# Reading a nanobody interface on a ferric uptake regulator

The starting design was a 118-residue nanobody (VHH) seated against helices and adjoining loops of the ferric uptake regulation protein from Planctomycetaceae. All structures and binding effects here were computed, not measured, and may be mistaken.

Target: MSPVEKFREYLASQGIRLTEEREIIVAEVFSSDEQFDADQLVERMADQGVGRRVSRSTVYRTIGWLEKAGMLRKAGRNNDRDIYQPESE

Starting binder: EVQLVESGGGLVQPGGSLRLSCAASGFTFERYTLSWVRQAPGKGLEWIGRIYAGGVTVYNPSLKSLVTISRDNSKNTLYLQMNSLRAEDTATYYCARDGFRSSAMDYWGQGTTVTVSS

Structure prediction before any mutation:
């Protein structure tokens, strides 16, 4: 089951629809197993000239939901920022 | 070695359609995010869109209605479908492999040229 479908099922169990913005965020997060902080993800989602706005608040909320779903874990801190690790499987 | 080879360019009339292909080799194609980028004569690079490993696509909004990106993992091939072409779509079109999240696009094809002219 893909990360996008796993997250969709989790959100559905919470009465929440997976929006297109969150789907894109999930696809980006799980495109590698590299650690990241939320600001790196916000910058990545804003880069490359895409006009689809993914707000900073949407990124942070999606990270929170991914943590609750067990799909991300906090792996540490750097410069007062939480570092996240994608969970495999 | 990583190789990306674009094909399918040529001369097309305004209002026409064209499908470009990008044949990939030397890496595990299905694990990578891939992008299309173009460069009109005398202009800078313009990002068209990308397709993630799982098939999710993101497009430049100024081009969203004109383009569709797809991939065929069984053929290691990336596609760009373009419709309703205009003279300003004349450009060299490149496919590129996105690096992992911490890396920019790391490998580029040599490009295929599309000319839109009546």
């Amino acid at each position: 089951m893909s990360p996008v479908e796993k997250f969709r099922e989790y959100l559905a169990s919470q009465g929440i629809r997976l929006t297109e913005e969150r789907e894109i965020i999930v696809a980006e997060v799980f495109s590698s197993d590299e650690q990241f902080d939320a600001d790196q993800l916000v910058e990545r989602m804003a880069d490359q000239g895409v006009g689809r706005r993914v707000s900073r608040s949407t990124v942070y909320r999606t990270i929170g939901w991914l943590e609750k779903a067990g799909m991300l874990r906090k792996a540490g801190r750097n410069n007062d920022r939480d570092i996240y690790q994608p969970e495999s499987e | 070695e990583v190789q990306l080879v674009e094909s399918g360019g040529g001369l097309v009339q305004p209002g026409g359609s064209l499908r470009l292909s990008c044949a990939a080799s030397g890496f595990t194609f299905e694990r990578y995010t891939l992008s299309w980028v173009r460069q009109a004569p005398g202009k800078g690079l313009e990002w068209i869109g990308r397709i993630y490993a799982g098939g999710v696509t993101v497009y430049n909004p100024s081009l969203k209605s004109l383009v569709t990106i797809s991939r065929d993992n069984s053929k290691n091939t990336l596609y760009l479908q373009m419709n309703s072409l205009r003279a300003e779509d004349t450009a060299t079109y490149y496919c590129a492999r996105d690096g992992f999240r911490s890396s920019a696009m790391d490998y580029w094809g040599q490009g295929t040229t599309v000319t839109v002219s009546s």

Residues are numbered sequentially along each chain, not by an antibody scheme. In the binder's CDR2, Tyr52, Val56 and Val58 lay along the target helix carrying Glu23, Ile24, Ala27 and Glu28. Binder framework residues Trp47 and Pro61 rested on the target's Gly49 to Gly51 stretch. In CDR3, Asp98 formed a salt bridge with target Arg44, while Phe100, Arg101 and Ser102 met the target loop from Ser32 to Phe36.

## The CDR2 ring and the CDR3 loop

Variant Y52G lowered predicted affinity relative to the incumbent, the best design so far, which here was the starting design. Binder Tyr52 had lain against target Ala27 and Glu28 and hydrogen-bonded to the latter. Glycine has no side chain for either job, which may explain why the variant could not be placed reliably.

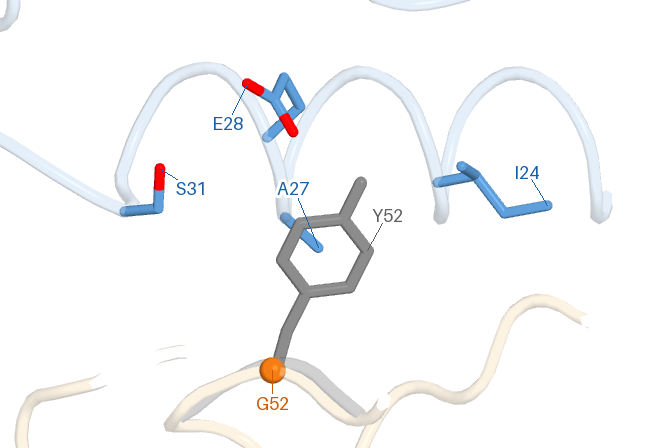
Y52G overlaid on the earlier pose, with the old residue gray, the new one orange, and target Ile24, Ala27, Glu28 and Ser31 blue. In every panel, a dashed line is a polar contact in that particular model; the text goes by what most predictions agree on, which may be fewer bonds.

With G99S+F100L, the binder was predicted to underperform the incumbent. Its Gly99 had grazed target Arg44, and its Phe100 had leaned on target Ser32. No dependable pose emerged afterward. Lost glycine flexibility or a poor fit for leucine could be responsible, but the swaps were not separated.

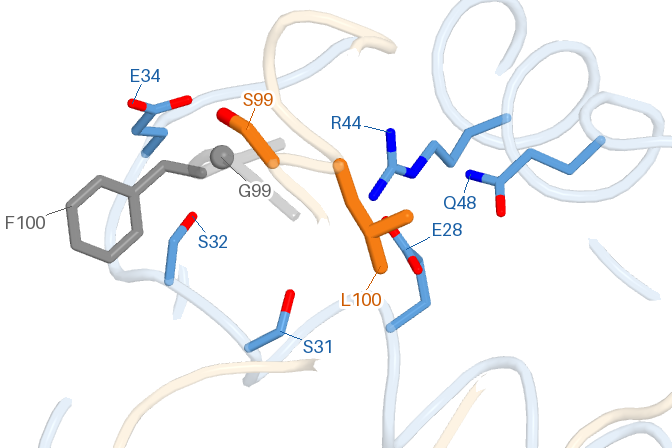
G99S+F100L overlaid on the earlier pose, near target Ser32, Glu34 and Arg44.

For Y52S, the computed call was worse. Serine retained a hydroxyl, yet the binder's placement became uncertain. So short a side chain probably could neither cover target Ala27 nor reach target Glu28 as tyrosine had.

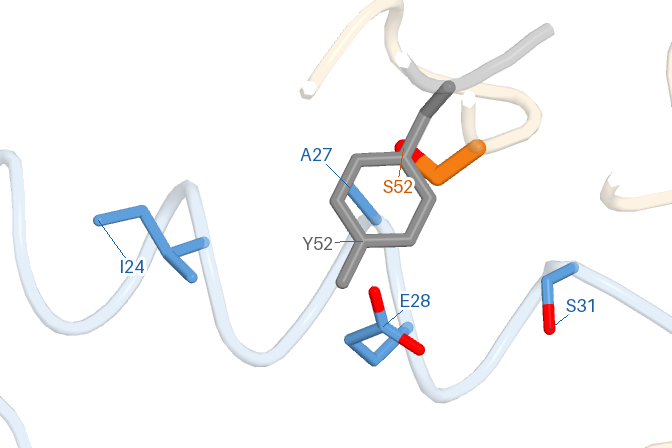
Y52S beside target Ile24, Ala27 and Glu28.

When R31S+F100S was made, expected binding was comparable, and the incumbent stayed. Binder position 31 brushed target Ser31 with either side chain. Binder Ser100 exchanged the ring's contact with target Ser32 for glancing ones with target Glu34 and Arg44. Binder Arg101 gained a hydrogen bond to the backbone of target Ser32, while binder Trp47 left target Val50. Gains and losses may have balanced in this pose.

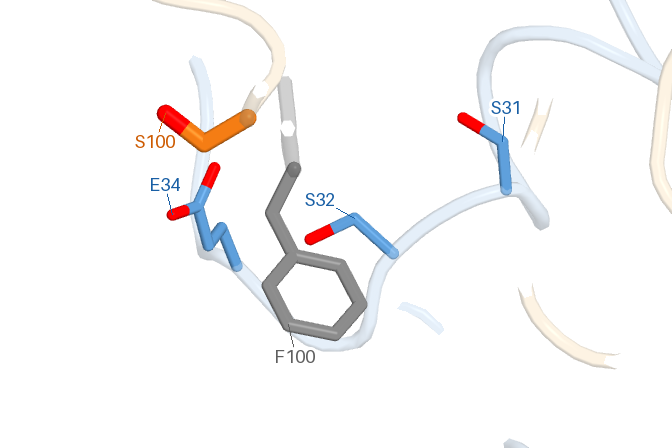
F100S beside target Ser31, Ser32 and Glu34.

Variant Y52H+Y59S decreased predicted affinity and yielded no trustworthy pose. Histidine's smaller, more polar ring may have covered the target helix less well than binder Tyr52. Binder Tyr59 had only skimmed target Val50, but its replacement could also have mattered.

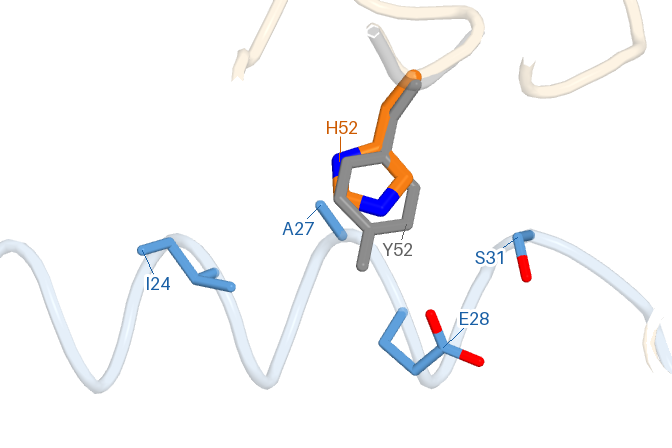
Y52H overlaid on the earlier pose, near target Ala27, Glu28 and Ser31.

The binder carrying Y52F+S103I underperformed the incumbent in the prediction. Phenylalanine kept the ring but lacked the hydroxyl that had bonded to target Glu28. Isoleucine added greasy bulk where binder Ser103 had lightly met target Arg44. Either could have hurt, and no clear pose was available to distinguish them.

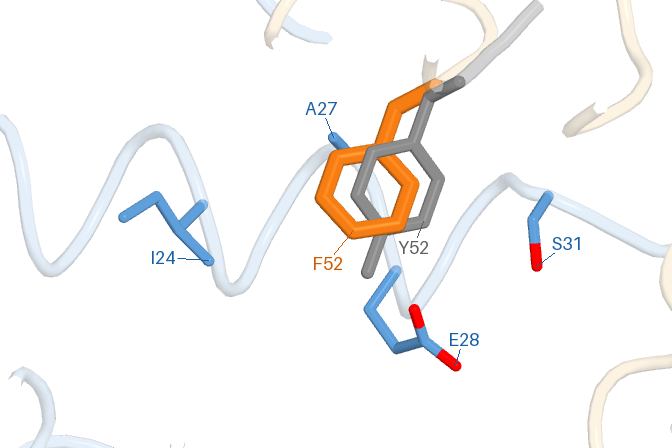
Y52F beside target Ala27, Glu28 and Ser31.

For R101S, the predicted verdict was worse. Binder Arg101 had rested against target Phe36, a pairing suited to arginine's long chain and flat, charged tip. With serine the binder found no convincing placement, suggesting that this side chain helped anchor CDR3.

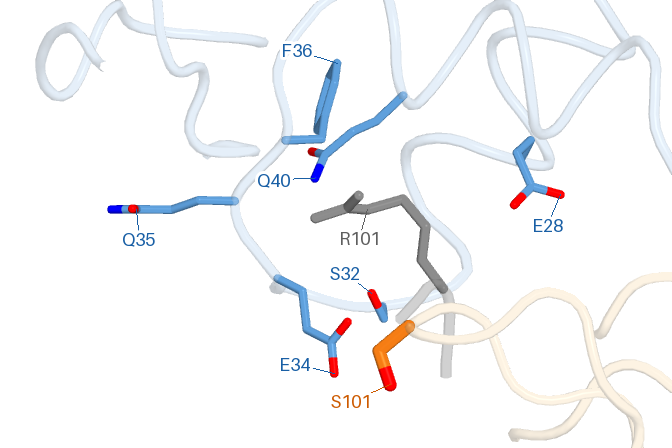
R101S overlaid on the earlier pose, near target Glu28, Glu34 and Phe36.

With R101Y+S102T in place, binding was expected to be poorer, and the pose was again unresolved. Tyrosine offered target Phe36 a ring but brought no positive charge to an acidic neighborhood. Threonine's extra methyl might also have disturbed the hydrogen bonds from binder Ser102 to target Glu34.

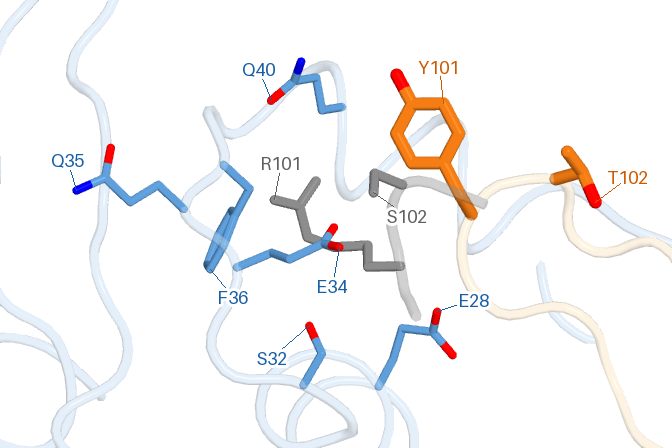
R101Y+S102T beside target Ser32, Glu34 and Phe36.

## The target's amino terminus and Arg44

Variant G54E+G99L greatly increased predicted affinity and became the incumbent. Binder Gly54 had made no lasting contact, whereas Glu54 lay against target Val4, presumably through its methylene groups. Binder Leu99 had no stable target partner, giving up glycine's faint touch on target Arg44.

Next door, binder Phe100 left target Ser32 for target Glu28 and Arg44, and its backbone hydrogen-bonded to that arginine. Binder Trp47 and Val58 lost contact with target Gly49 and Val50, respectively. Leucine may have reshaped CDR3 indirectly, although neither swap can be credited alone.

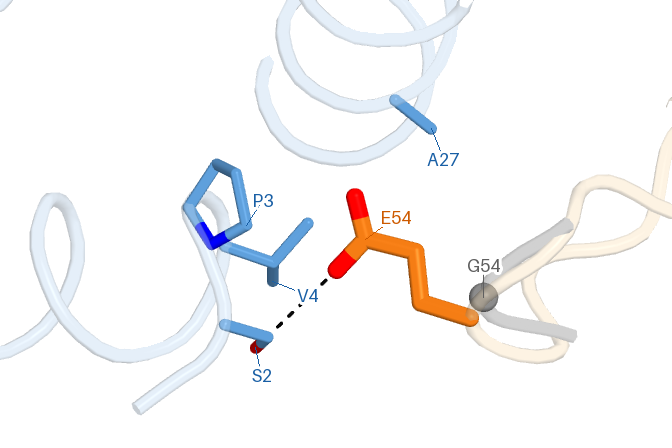
G54E beside target Ser2, Pro3, Val4 and Ala27.

With E30K+D98E, the binder was predicted to fall far short of this new incumbent. Its position 30 stayed clear of the target either way. Binder Asp98 no longer had a regular partner, and the longer Glu98 formed a salt bridge with target Arg44. However, the pose shifted, bringing binder Arg50 close to that same positive residue, while binder Phe100 lost its hold on target Arg44 and Met45. The new salt bridge apparently did not repay those costs.

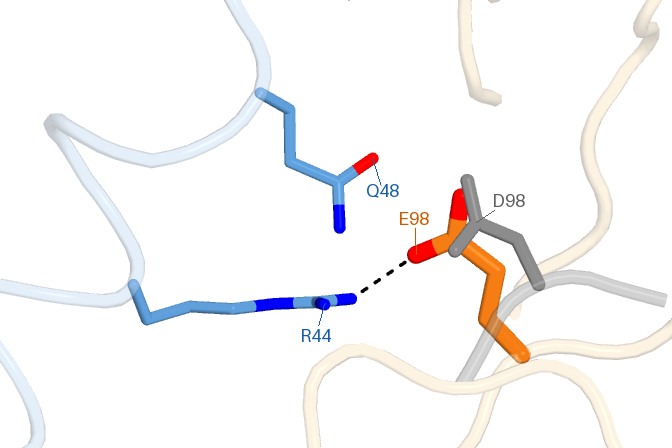
D98E beside target Arg44 and Gln48.

## CDR1 and the facing target loop

For F29K, the computed call was far better, and the swap joined G54E+G99L in the incumbent. Binder Phe29 had lacked a consistent target contact, but Lys29 formed a salt bridge with target Asp33. Binder Arg31 also settled against target Pro3 and hydrogen-bonded to the backbone of target Phe30, while binder Arg101 lost contact with target Leu41. A long, positive side chain reaching the acidic loop plausibly drew CDR1 into the interface.

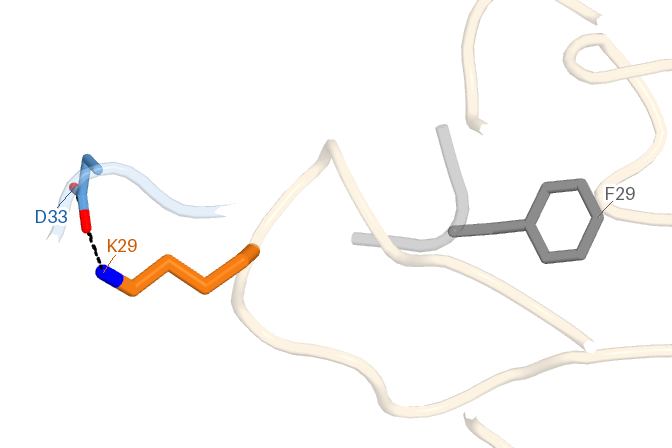
F29K beside target Asp33, with the old binder overlaid on the new pose.

## CDR3 and the rim of the site

When F100V+S103Y was made, modelled binding was comparable, so neither swap was kept. Binder Phe100 had contacted target Glu28, Arg44, Met45 and Val50. Valine preserved the first two contacts and the backbone hydrogen bond but lost the hydrophobic pair. Binder Tyr103 lay against target Arg44, replacing serine's hydrogen bond. Meanwhile, binder Arg101 traded its bonds to the backbone of target Glu28 and Val29 for packing against target Glu28 and Leu41. The added packing may have offset the smaller valine.

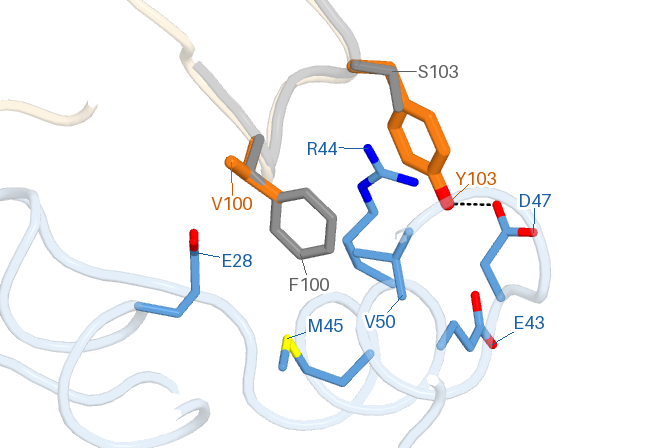
F100V+S103Y beside target Glu28, Arg44, Met45 and Val50.

Variant K29N+E54W sharply decreased predicted affinity. The binder's neutral Asn29 lost the salt bridge to target Asp33. Its Trp54 spread across target Ser2, Pro3, Ala27 and Phe30, whereas glutamate had touched target Val4 and Ala27. The pose moved, binder Arg31 left target Pro3, and binder Arg50 approached the like charge of target Arg44. Tryptophan's broader contact did not rescue the pair, though its own effect remained unknown.

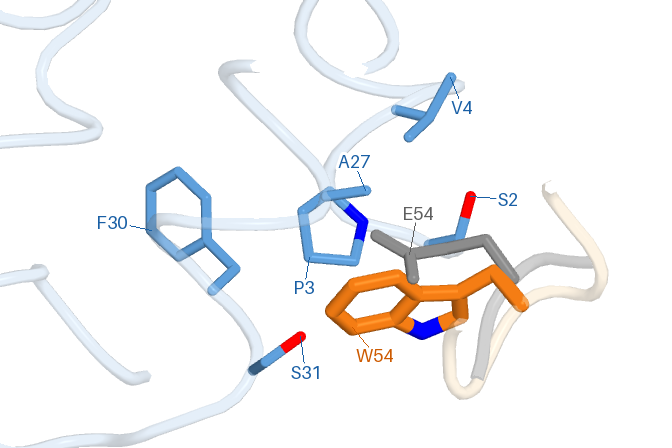
E54W beside target Ser2, Pro3, Val4, Ala27 and Phe30.

With F100V alone, the binder was predicted to underperform the incumbent by a wide margin. Its Val100 touched target Glu28 and Ser31 and kept the backbone bond to target Arg44, but packing against target Arg44, Met45 and Val50 disappeared. Binder Arg50 also lost its hydrogen bond to the backbone of target Val50.

Valine was probably too short for this hydrophobic patch, and the comparison with F100V+S103Y suggested that binder Tyr103 had compensated. Serine had been tolerated at position 100 earlier, but alongside R31S and before the ring occupied this patch.

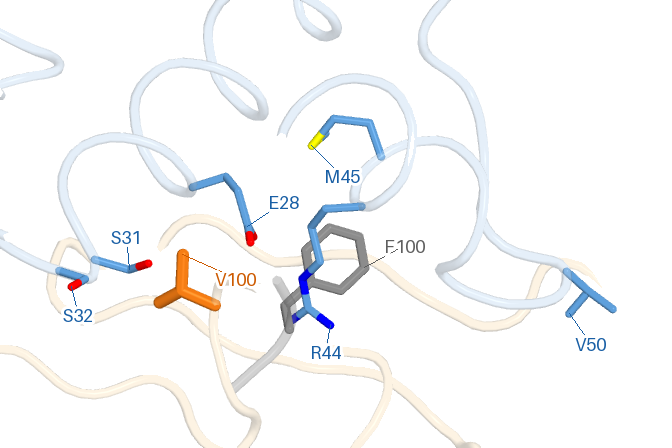
F100V beside target Glu28, Ser31, Arg44, Met45 and Val50.

For R101S+S103Y, the predicted verdict was far worse. Binder Arg101 had formed a salt bridge with target Glu28, bonded to the target backbone at Glu28 and Val29, and leaned on target Phe36. Serine managed only a hydrogen bond to target Glu34. In a shifted pose, binder Tyr103 met target Glu43 and the backbone of target Gln40, and binder Arg50 again neared target Arg44. Losing the arginine anchor seemed the likelier cause, though both swaps may have contributed.

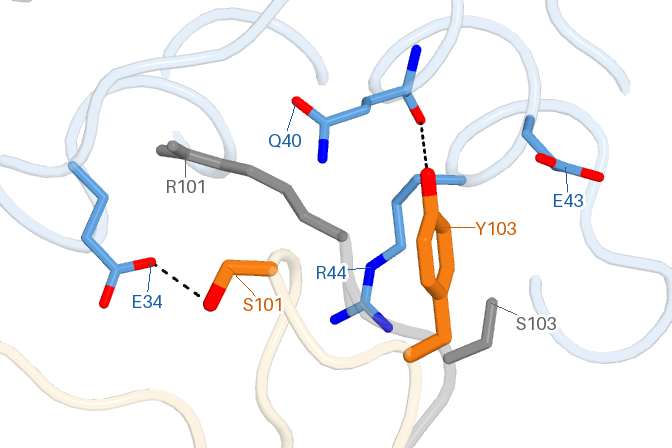
R101S+S103Y beside target Glu34, Gln40, Glu43 and Arg44, with the old binder overlaid on the new pose.

With R101W in place, binding was expected to be much poorer. Binder Trp101 lay against target Glu34, Phe36, Gln40 and Arg44 but reproduced neither arginine's salt bridge nor its bonds to the target backbone. The pose changed, and binder Phe100 lost its bond to target Arg44 and its contact with target Val50. Bulk appeared to be no substitute for charge and well-placed hydrogen-bond donors.

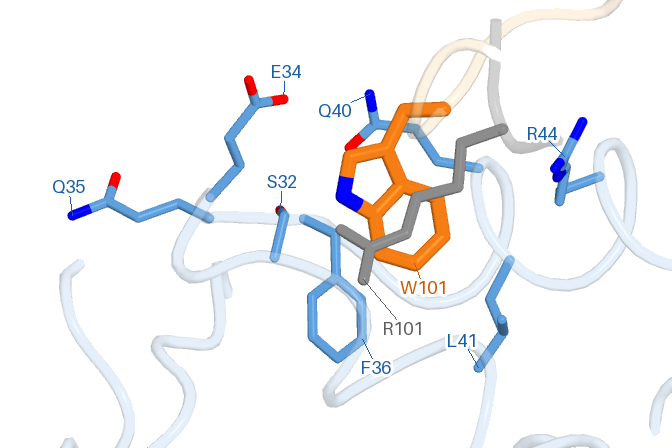
R101W beside target Glu34, Phe36, Gln40 and Arg44.

## The interface as a whole

The best design overall carried F29K+G54E+G99L. It was predicted to bind far better than the starting design, with a confidently modelled interface.

Final binder: EVQLVESGGGLVQPGGSLRLSCAASGFTKERYTLSWVRQAPGKGLEWIGRIYAEGVTVYNPSLKSLVTISRDNSKNTLYLQMNSLRAEDTATYYCARDLFRSSAMDYWGQGTTVTVSS

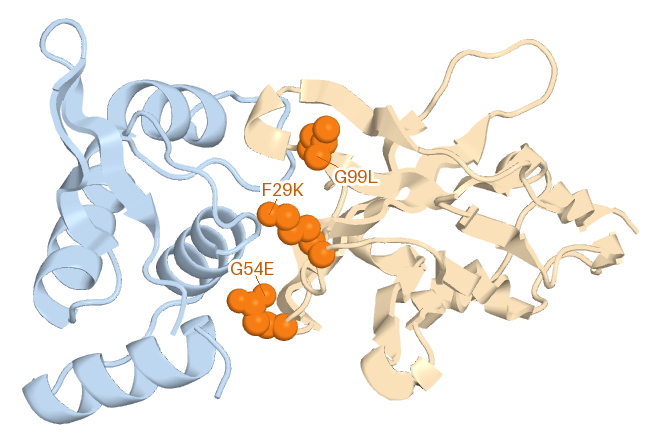
The final complex, with the target pale blue, the binder pale orange, and the F29K+G54E+G99L side chains as orange spheres.

The predictions favored a binder with tyrosine at 52, offering both ring and hydroxyl to target Ala27 and Glu28, and arginine at 101, engaging target Glu28, the nearby backbone and Phe36. They also favored phenylalanine at 100, reaching target Arg44, Met45 and Val50, and lysine at 29, facing target Asp33. Binder Glu54 and Leu99 were supported only as a pair. Binder Trp47, Val56 and Val58 supplied surrounding packing but were never varied.

The predictions argued against shrinking binder Tyr52, replacing binder Arg101 with a small or aromatic residue, or trimming binder Phe100 without compensation. They also disfavored shifted poses that brought binder Arg50 near target Arg44, even when binder position 98 gained a salt bridge in return.